Engineer: The target is a TLDc domain-containing protein from Entamoeba, or possibly one domain of it. The site is a patch of loops, strands and a little helix, and the binder is a 63-residue helical minibinder.

Target: MKVISFNQPQFLHYTDEKDRAERIVNILSNKDVLTLYDSNNSLLTSTTIFNYIQRERDVYFVAEDYNDNCFGCYVSKAPSYIGIGITDQHHYIFSCSLESDEINTFDYRIFTTSFYIPLGSSIIFSSPFAFVVDNQLNCSFSKDINVIYMKEHNSYCDVSKYFPYVEPPKSIPLKRIRFFTSHTIISDDVKK

Starting binder: MTREQIERNIRIYREDMRKRGINIADYDPGMSFTFEELFDKASTAETLAYLYFQNKRELEAMN

Co-folded model of the target and the binder:
């Protein structure tokens, strides 16, 4: 139970030696991160994604569109079983547009299914009330994103306006998806 | 989920349905959706009713 934000969103303001997706996750987690899955060098299948992320802690999904907007979601623990969704009270979604460099986070207003790797579907990743990604790297947004998620203090806002949202059933093409973990154990005696 | 989280969810679903003029009595408590159906087929009213009934059943199972 800690206060998440006091008054300001986080920003990507510095000279960045890492790409934007990794920097966003570094800021959100306040930690170094490890890439678990990268669509640039791995198969676009739910089985491959699941094999790399299953049971990991502190998992971040990041999508990147062709306008260099980044967005994604966090769960504190990835599913242990393909095809079975998890509910994670610590789940949130986030966005960072190229225009503003502002990282915006949106908490669950209602605890429900956060994260799901389908089996036997053209969908390879699902956050059922936020967005899904298919095996052609097309992303569709949930019709309920403005219902299930909220900004900060339970005030009404159109969460979808912070994302490269198109009305369902339309979709947008993604340039790349990655999954990261911030659960890396680094002791004082071992440097990365 | 904890009992408190489920009770909180039930209050929120009920309030959202009330604000939207959704009468829960119009929906079958046994309604069922896969995640794909919730995404593609269910209306927002059906989604709220479904989630409400799931939480009510889960709460009852804890007693």
């Amino acid at each position: 139970m800690k206060v998440i934000s006091f008054n300001q969103p986080q920003f990507l303001h510095y000279t960045d030696e890492k790409d934007r997706a990794e920097r966003i996750v570094n800021i959100l987690s306040n930690k170094d991160v490890l890439t678990l899955y990268d669509s640039n060098n791995s198969l676009l299948t739910s089985t491959t994604i699941f094999n790399y992320i299953q049971r990991e802690r502190d998992v971040y999904f990041v999508a990147e569109d062709y306008n260099d907007n980044c967005f994604g979601c966090y769960v504190s623990k990835a599913p242990s079983y393909i095809g079975i969704g998890i509910t994670d009270q610590h789940h949130y979604i986030f966005s960072c547009s190229l225009e503003s460099d502002e990282i915006n986070t949106f908490d669950y207003r209602i605890f429900t299914t956060s994260f799901y790797i389908p089996l036997g579907s053209s969908i390879i990743f699902s956050s059922p009330f936020a967005f899904v990604v298919d095996n052609q790297l097309n992303c569709s947004f949930s019709k309920d994103i403005n219902v299930i998620y909220m900004k900060e203090h339970n005030s009404y806002c159109d969460v979808s306006k912070y994302f490269p949202y198109v009305e369902p059933p339309k979709s947008i093409p993604l340039k790349r998806i990655r999954f990261f973990t911030s659960h890396t154990i680094i002791s004082d005696d071992v440097k990365k | 989920m904890t009992r408190e989280q489920i009770e909180r969810n039930i209050r929120i679903y009920r309030e959202d349905m009330r604000k939207r003029g959704i009468n829960i009595a119009d929906y079958d408590p046994g309604m069922s959706f896969t995640f794909e159906e919730l995404f593609d087929k269910a209306s927002t009213a059906e989604t709220l009713a479904y989630l409400y009934f799931q939480n009510k059943r889960e709460l009852e199972a804890m007693n």

Analyst: Every structure and binding effect here is inferred by computation, not observed. Each step is compared with the baseline, the best design so far.

Engineer: Binder Phe35, in helix 2, rests against target Gly85, Thr113, Tyr116 and Pro128. Would Phe35 to Asp make the binder better?

Analyst: Probably not; it looks worse, with no reliable bound pose. A negative charge may be costly on this partly nonpolar patch.

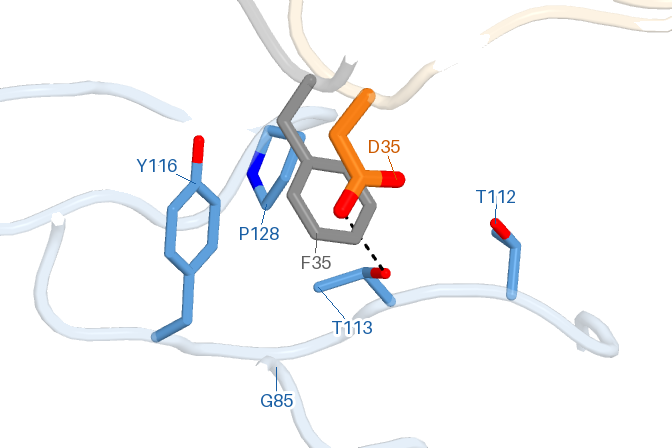
Phe35 to Asp, with the old side chain gray, the new one orange, and target residues including Thr113, Tyr116 and Pro128 blue. Only one of the repeated predictions is pictured each time, with dashes for its possible hydrogen bonds; the description keeps to bonds found in a majority of the models.

Engineer: Binder loop residue Ala42 makes a backbone hydrogen bond to target Lys143. Is the Ala42 to Arg variant predicted to be tighter or looser?

Analyst: Looser, by prediction, and its placement is uncertain. The loop may not accommodate a long side chain.

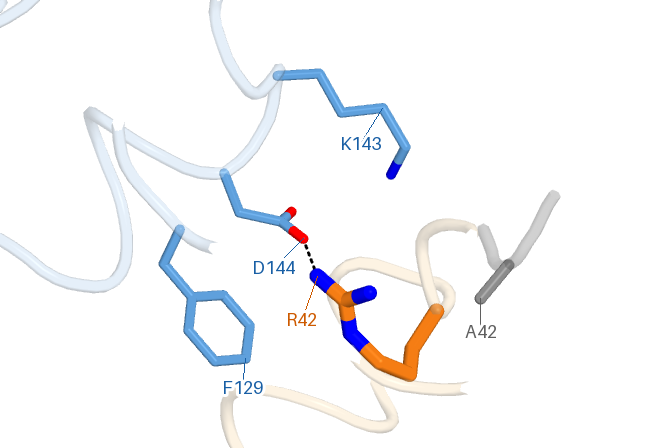
Ala42 to Arg, with target Phe129, Lys143 and Asp144.

Engineer: Binder Ile12, in helix 1, touches target Arg109 and Ile110. Should Ile12 to Leu be avoided?

Analyst: No, it boosts predicted binding and enters the baseline. Leucine touches only Ile110, so the contacts don't explain the gain, though leucine generally suits helices better.

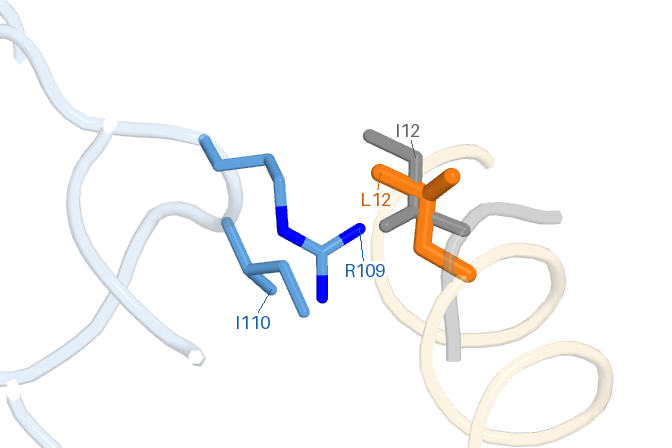
Ile12 to Leu, with target Arg109 and Ile110.

Engineer: Should binder Ala42 to Trp, at the backbone link to target Lys143, go into the affinity-maturation round?

Analyst: No; it is predicted to undermine binding severely. No dependable pose emerges, perhaps because the ring is too bulky here.

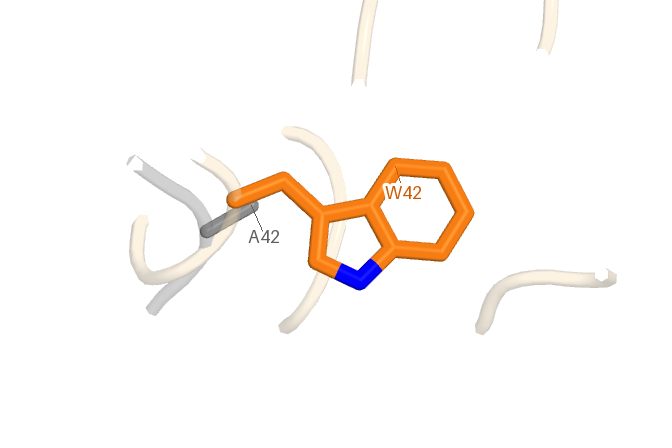
Ala42 to Trp, with no target residue near enough to draw.

Engineer: Binder Thr47, in helix 3, hydrogen-bonds to target Lys143. Would Thr47 to Ile improve the binder?

Analyst: Probably not; it looks far worse and cannot be placed reliably. Isoleucine keeps threonine's branching but lacks its hydroxyl, which likely matters.

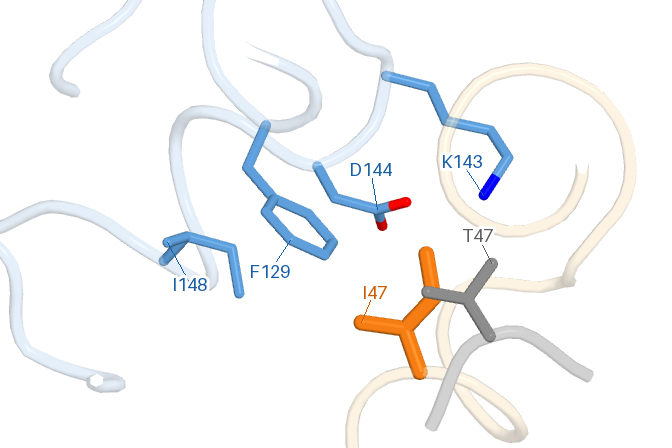
Thr47 to Ile, with target Phe129, Lys143, Asp144 and Ile148.

Engineer: Binder Tyr13 and Leu51 touch target Ile110 and Phe129, respectively. Binder Asp16 forms a salt bridge with target Arg109, and binder Thr44 hydrogen-bonds to target Asp144. With Tyr13 to Phe, Asp16 to Glu, Thr44 to Glu and Leu51 to Val together, is modelled binding tighter or looser?

Analyst: Much looser in the prediction, with no trustworthy pose. Glu44 might repel target Asp144, but no single change can be blamed.

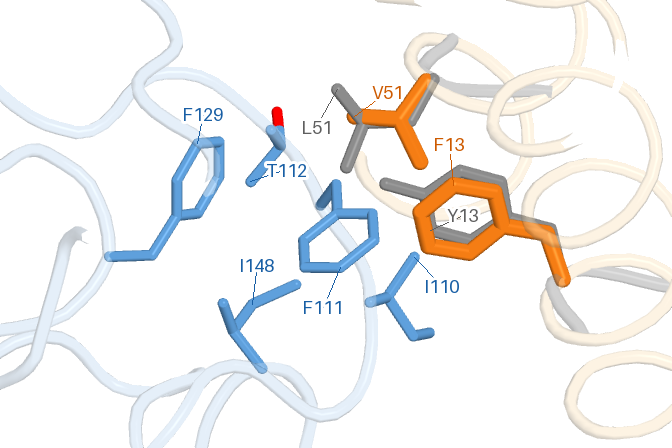
Tyr13 to Phe and Leu51 to Val, laid onto the earlier pose, with target Ile110, Phe111 and Phe129.

Engineer: Binder Phe39, in helix 2, nestles among target Pro128, Phe131, Val132, Ser140, Phe141 and Ser142. Should Phe39 to Val be avoided?

Analyst: Yes, predicted binding drops sharply, and the pose is unresolved. Valine is probably too short to fill this largely hydrophobic site.

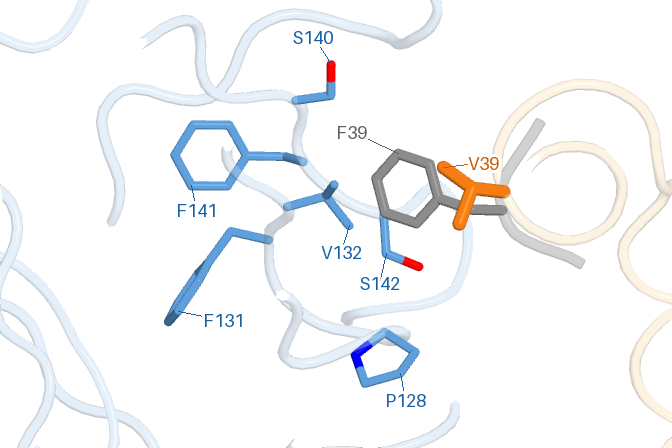
Phe39 to Val, with target residues including Pro128, Val132 and Phe141.

Engineer: Binder Asn9, in helix 1, lies against target Ile110 and Phe111 and hydrogen-bonds to the latter's backbone. Should Asn9 to Leu go into affinity maturation?

Analyst: No; computed binding suffers badly, with no convincing pose. Leucine's side chain cannot make that hydrogen bond, a plausible cause.

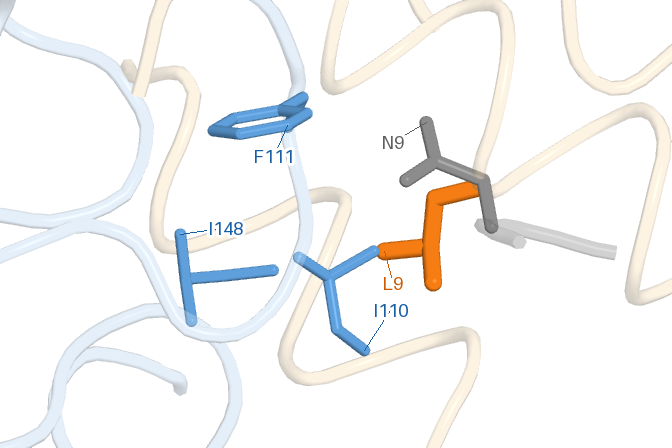
Asn9 to Leu, laid onto the earlier pose, with target Ile110, Phe111 and Ile148.

Engineer: Binder Arg14, in helix 1, has no lasting contact with the target. Would Arg14 to Glu make the binder better?

Analyst: Probably, yes, and it joins Leu12 in the baseline. Glutamate makes no lasting contact either, and binder Met1 leaves target Thr87. The contacts don't explain the improvement; overall charge might contribute.

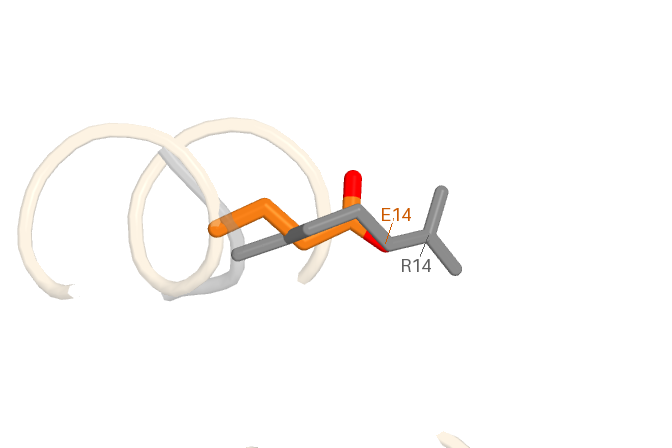
Arg14 to Glu, with no target residue within drawing range.

Engineer: Binder Phe39 occupies the site around target Val132 and Phe141. Is Phe39 to Met expected to bind tighter or looser than the baseline?

Analyst: Far looser is the expectation. Methionine keeps only target Val132 and Ser142, suggesting that a flexible hydrophobic chain cannot replace the broad ring.

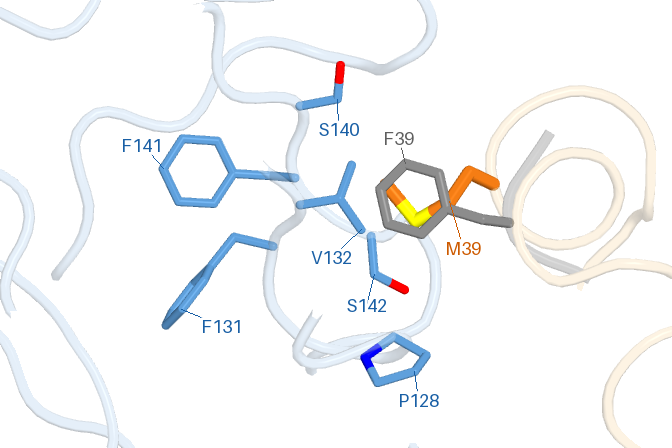
Phe39 to Met, with target residues including Val132, Phe141 and Ser142.

Engineer: Binder Thr47 still hydrogen-bonds to target Lys143. Should Thr47 to Ile be avoided on this baseline?

Analyst: Yes, modelled binding again falls steeply, without a reliable pose. The missing hydroxyl remains the likely reason.

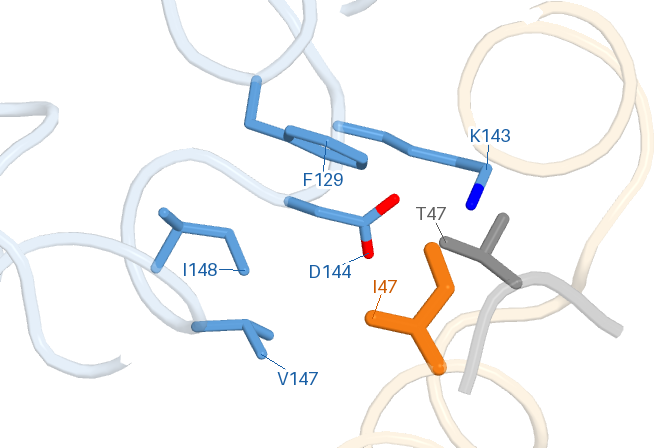
Thr47 to Ile, with target residues including Lys143, Asp144 and Val147.

Engineer: Binder Glu36, in helix 2, only grazes target Tyr116, Pro118 and Ser121. Does Glu36 to Thr belong in affinity maturation?

Analyst: It's optional; predicted binding seems unaffected, and the baseline keeps Glu36. Threonine makes no persistent contact, but there is apparently little to lose.

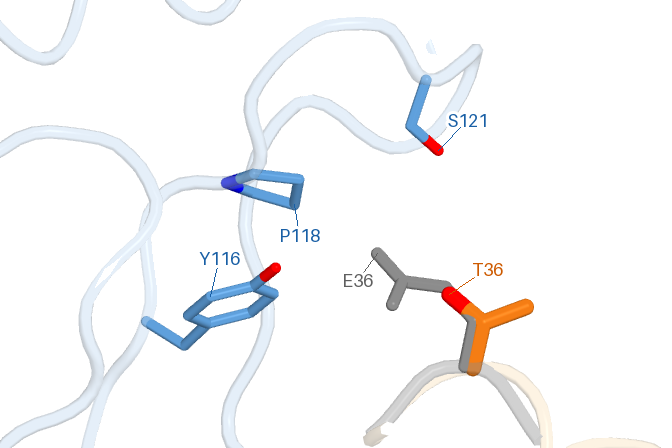
Glu36 to Thr, with target Tyr116, Pro118 and Ser121.

Engineer: Binder Leu12 leans on target Ile110. Would Leu12 to Phe be an improvement?

Analyst: Probably not; it looks worse. The ring reaches target Arg109, Ile110 and Val147, but binder Asp16 loses its salt bridge to Arg109. That loss may outweigh the added packing.

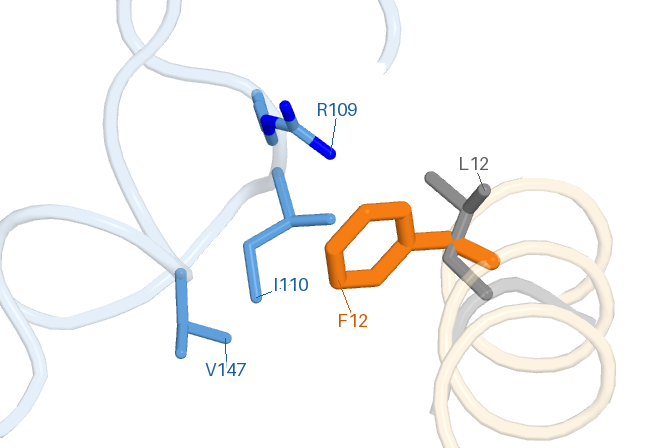
Leu12 to Phe, with target Arg109, Ile110 and Val147.

Engineer: In binder helix 1, Leu12 touches target Ile110 and Lys19 hydrogen-bonds to target Tyr156. Binder loop residue Ser43 brushes target Lys143, the hydrogen-bond partner of binder Thr47. Do Leu12 to Ile, Lys19 to Glu, Ser43 to Asp and Thr47 to Val together tighten or loosen predicted binding?

Analyst: They are predicted to loosen it greatly. Ile12 touches target Arg109 and Ile110, Glu19 has no stable partner, Asp43 still brushes target Lys143, and Val47 rests on target Asp144. The lost hydrogen bonds may be responsible, but the changes aren't separable.

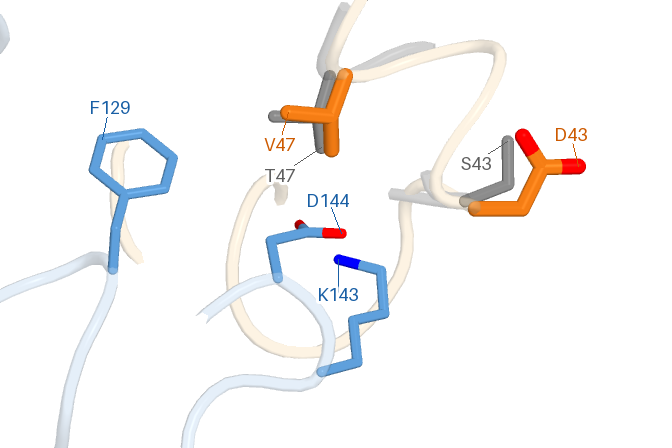
Thr47 to Val and Ser43 to Asp, with target Phe129, Lys143 and Asp144.

Engineer: Binder Ala42 retains its backbone bond to target Lys143. Should Ala42 to Leu be avoided?

Analyst: Yes, computed binding drops heavily, and no clear pose forms. As with arginine and tryptophan, size seems the problem.

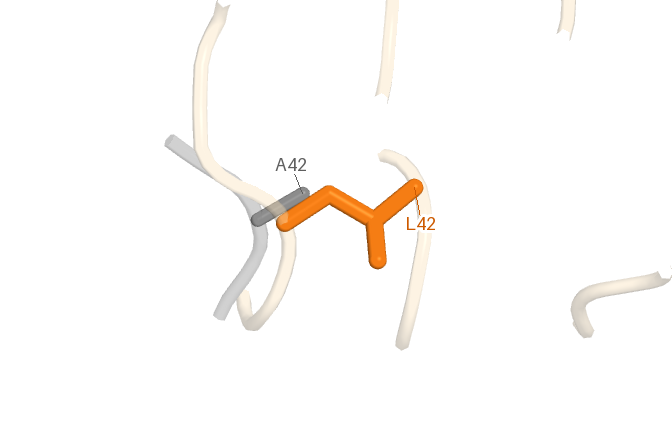
Ala42 to Leu, with no target residue close enough to show.

Engineer: Binder Ile6, in helix 1, has no steady partner. Binder Tyr13 touches target Ile110, binder Phe35 covers target Thr113, Tyr116 and Pro128, and binder Ser43 skims target Lys143. Would Ile6 to Val, Tyr13 to Leu, Phe35 to Asn and Ser43 to Thr together make the binder better?

Analyst: Probably, yes, by a large margin, and all enter the baseline. Val6, Leu13 and Thr43 behave like their predecessors, while Asn35 keeps the packing and adds a hydrogen bond to target Thr113.

Elsewhere, binder Leu12 gains target Arg109, binder Leu38 replaces Leu51 against target Phe129, and binder Phe39 loses target Phe131. Binder Thr47 moves its hydrogen bond from target Lys143 to Asp144. A neutral amide may suit position 35 where charged aspartate doesn't, but no change can be credited alone.

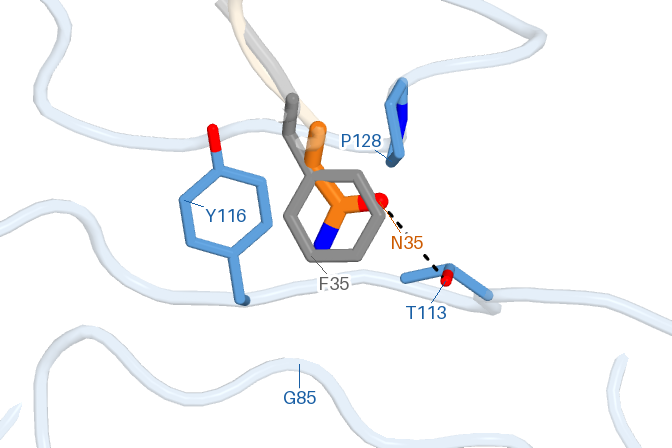
Phe35 to Asn, with target Gly85, Thr113, Tyr116 and Pro128.

Engineer: With binder Thr47 now bonded to target Asp144, is the Thr47 to Lys variant modelled as tighter or looser?

Analyst: Much looser, as modelled. Lysine packs against target Phe129 and Asp144 and forms a salt bridge with the latter, while binder Glu36 and Phe39 gain target Tyr116 and Phe131, respectively. However, binder Leu38 loses its backbone bond to target Lys143, and binder Asn35 its packing on target Thr113. The longer chain may shift the interface.

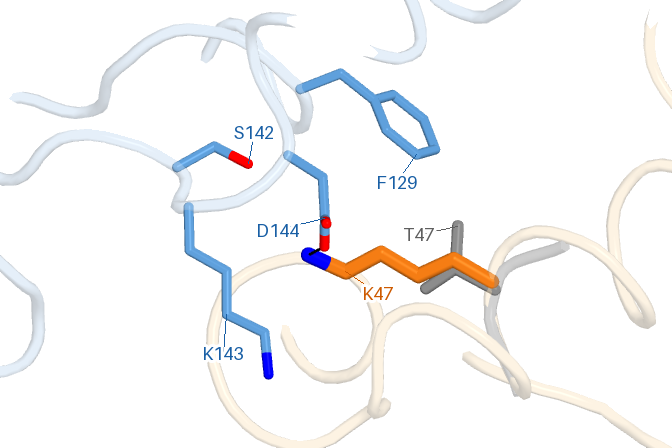
Thr47 to Lys, with target Phe129, Ser142, Lys143 and Asp144.

Engineer: Binder Ala42 bonds through its backbone to target Lys143 in this baseline too. Should Ala42 to Leu go into affinity maturation here?

Analyst: No; it is predicted to weaken binding greatly. The backbone bond survives, binder Glu36 gains a backbone bond to target Tyr116, and binder Thr47 packs against target Asp144. Yet binder Asn35 loses target Thr113, hydrogen bond included, and Pro128. Bulk in the loop may displace helix 2.

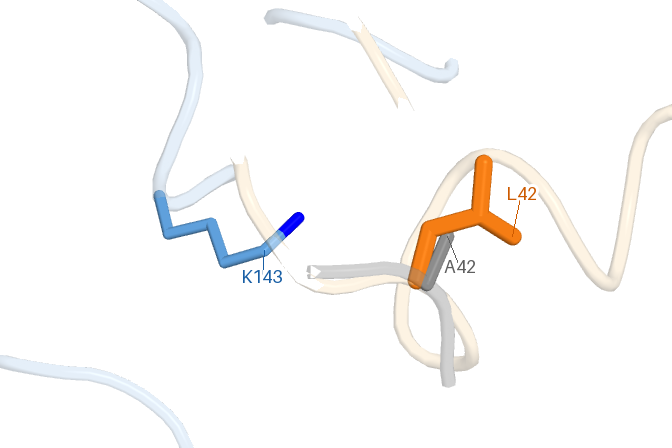
Ala42 to Leu, with target Lys143.

Engineer: Which design is best overall?

Analyst: The one carrying Ile6 to Val, Ile12 to Leu, Tyr13 to Leu, Arg14 to Glu, Phe35 to Asn and Ser43 to Thr. It is predicted to bind far better than the start, with a confidently modelled interface.

Final binder: MTREQVERNIRLLEEDMRKRGINIADYDPGMSFTNEELFDKATTAETLAYLYFQNKRELEAMN

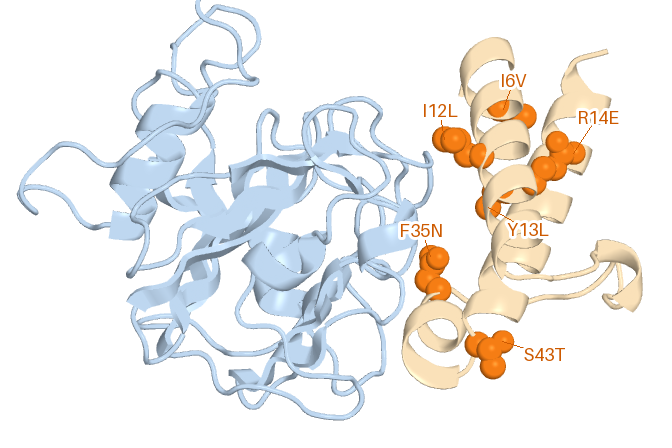
The final complex, with the target pale blue, the binder pale orange and side chains that differ from the start as orange spheres.

Engineer: What does this target want from a binder?

Analyst: The predictions favor aromatic Phe39 against target Pro128, Val132 and Phe141, with small Ala42 and hydroxyl-bearing Thr47 beside target Lys143 and Asp144. Along target Arg109 to Phe111, they favor binder Asn9 for hydrogen bonding and Leu12 for packing, with the Asp16 salt bridge intact. Binder Glu14 is favored without direct contact, while Asn35 and Leu13 are supported only as part of a combination.

They disfavor valine or methionine at binder position 39, bulk at 42, leucine at 9, phenylalanine at 12, aspartate at 35, and isoleucine or lysine at 47. Above all, they favor preserving the polar anchors and the aromatic packing over adding contacts at their expense.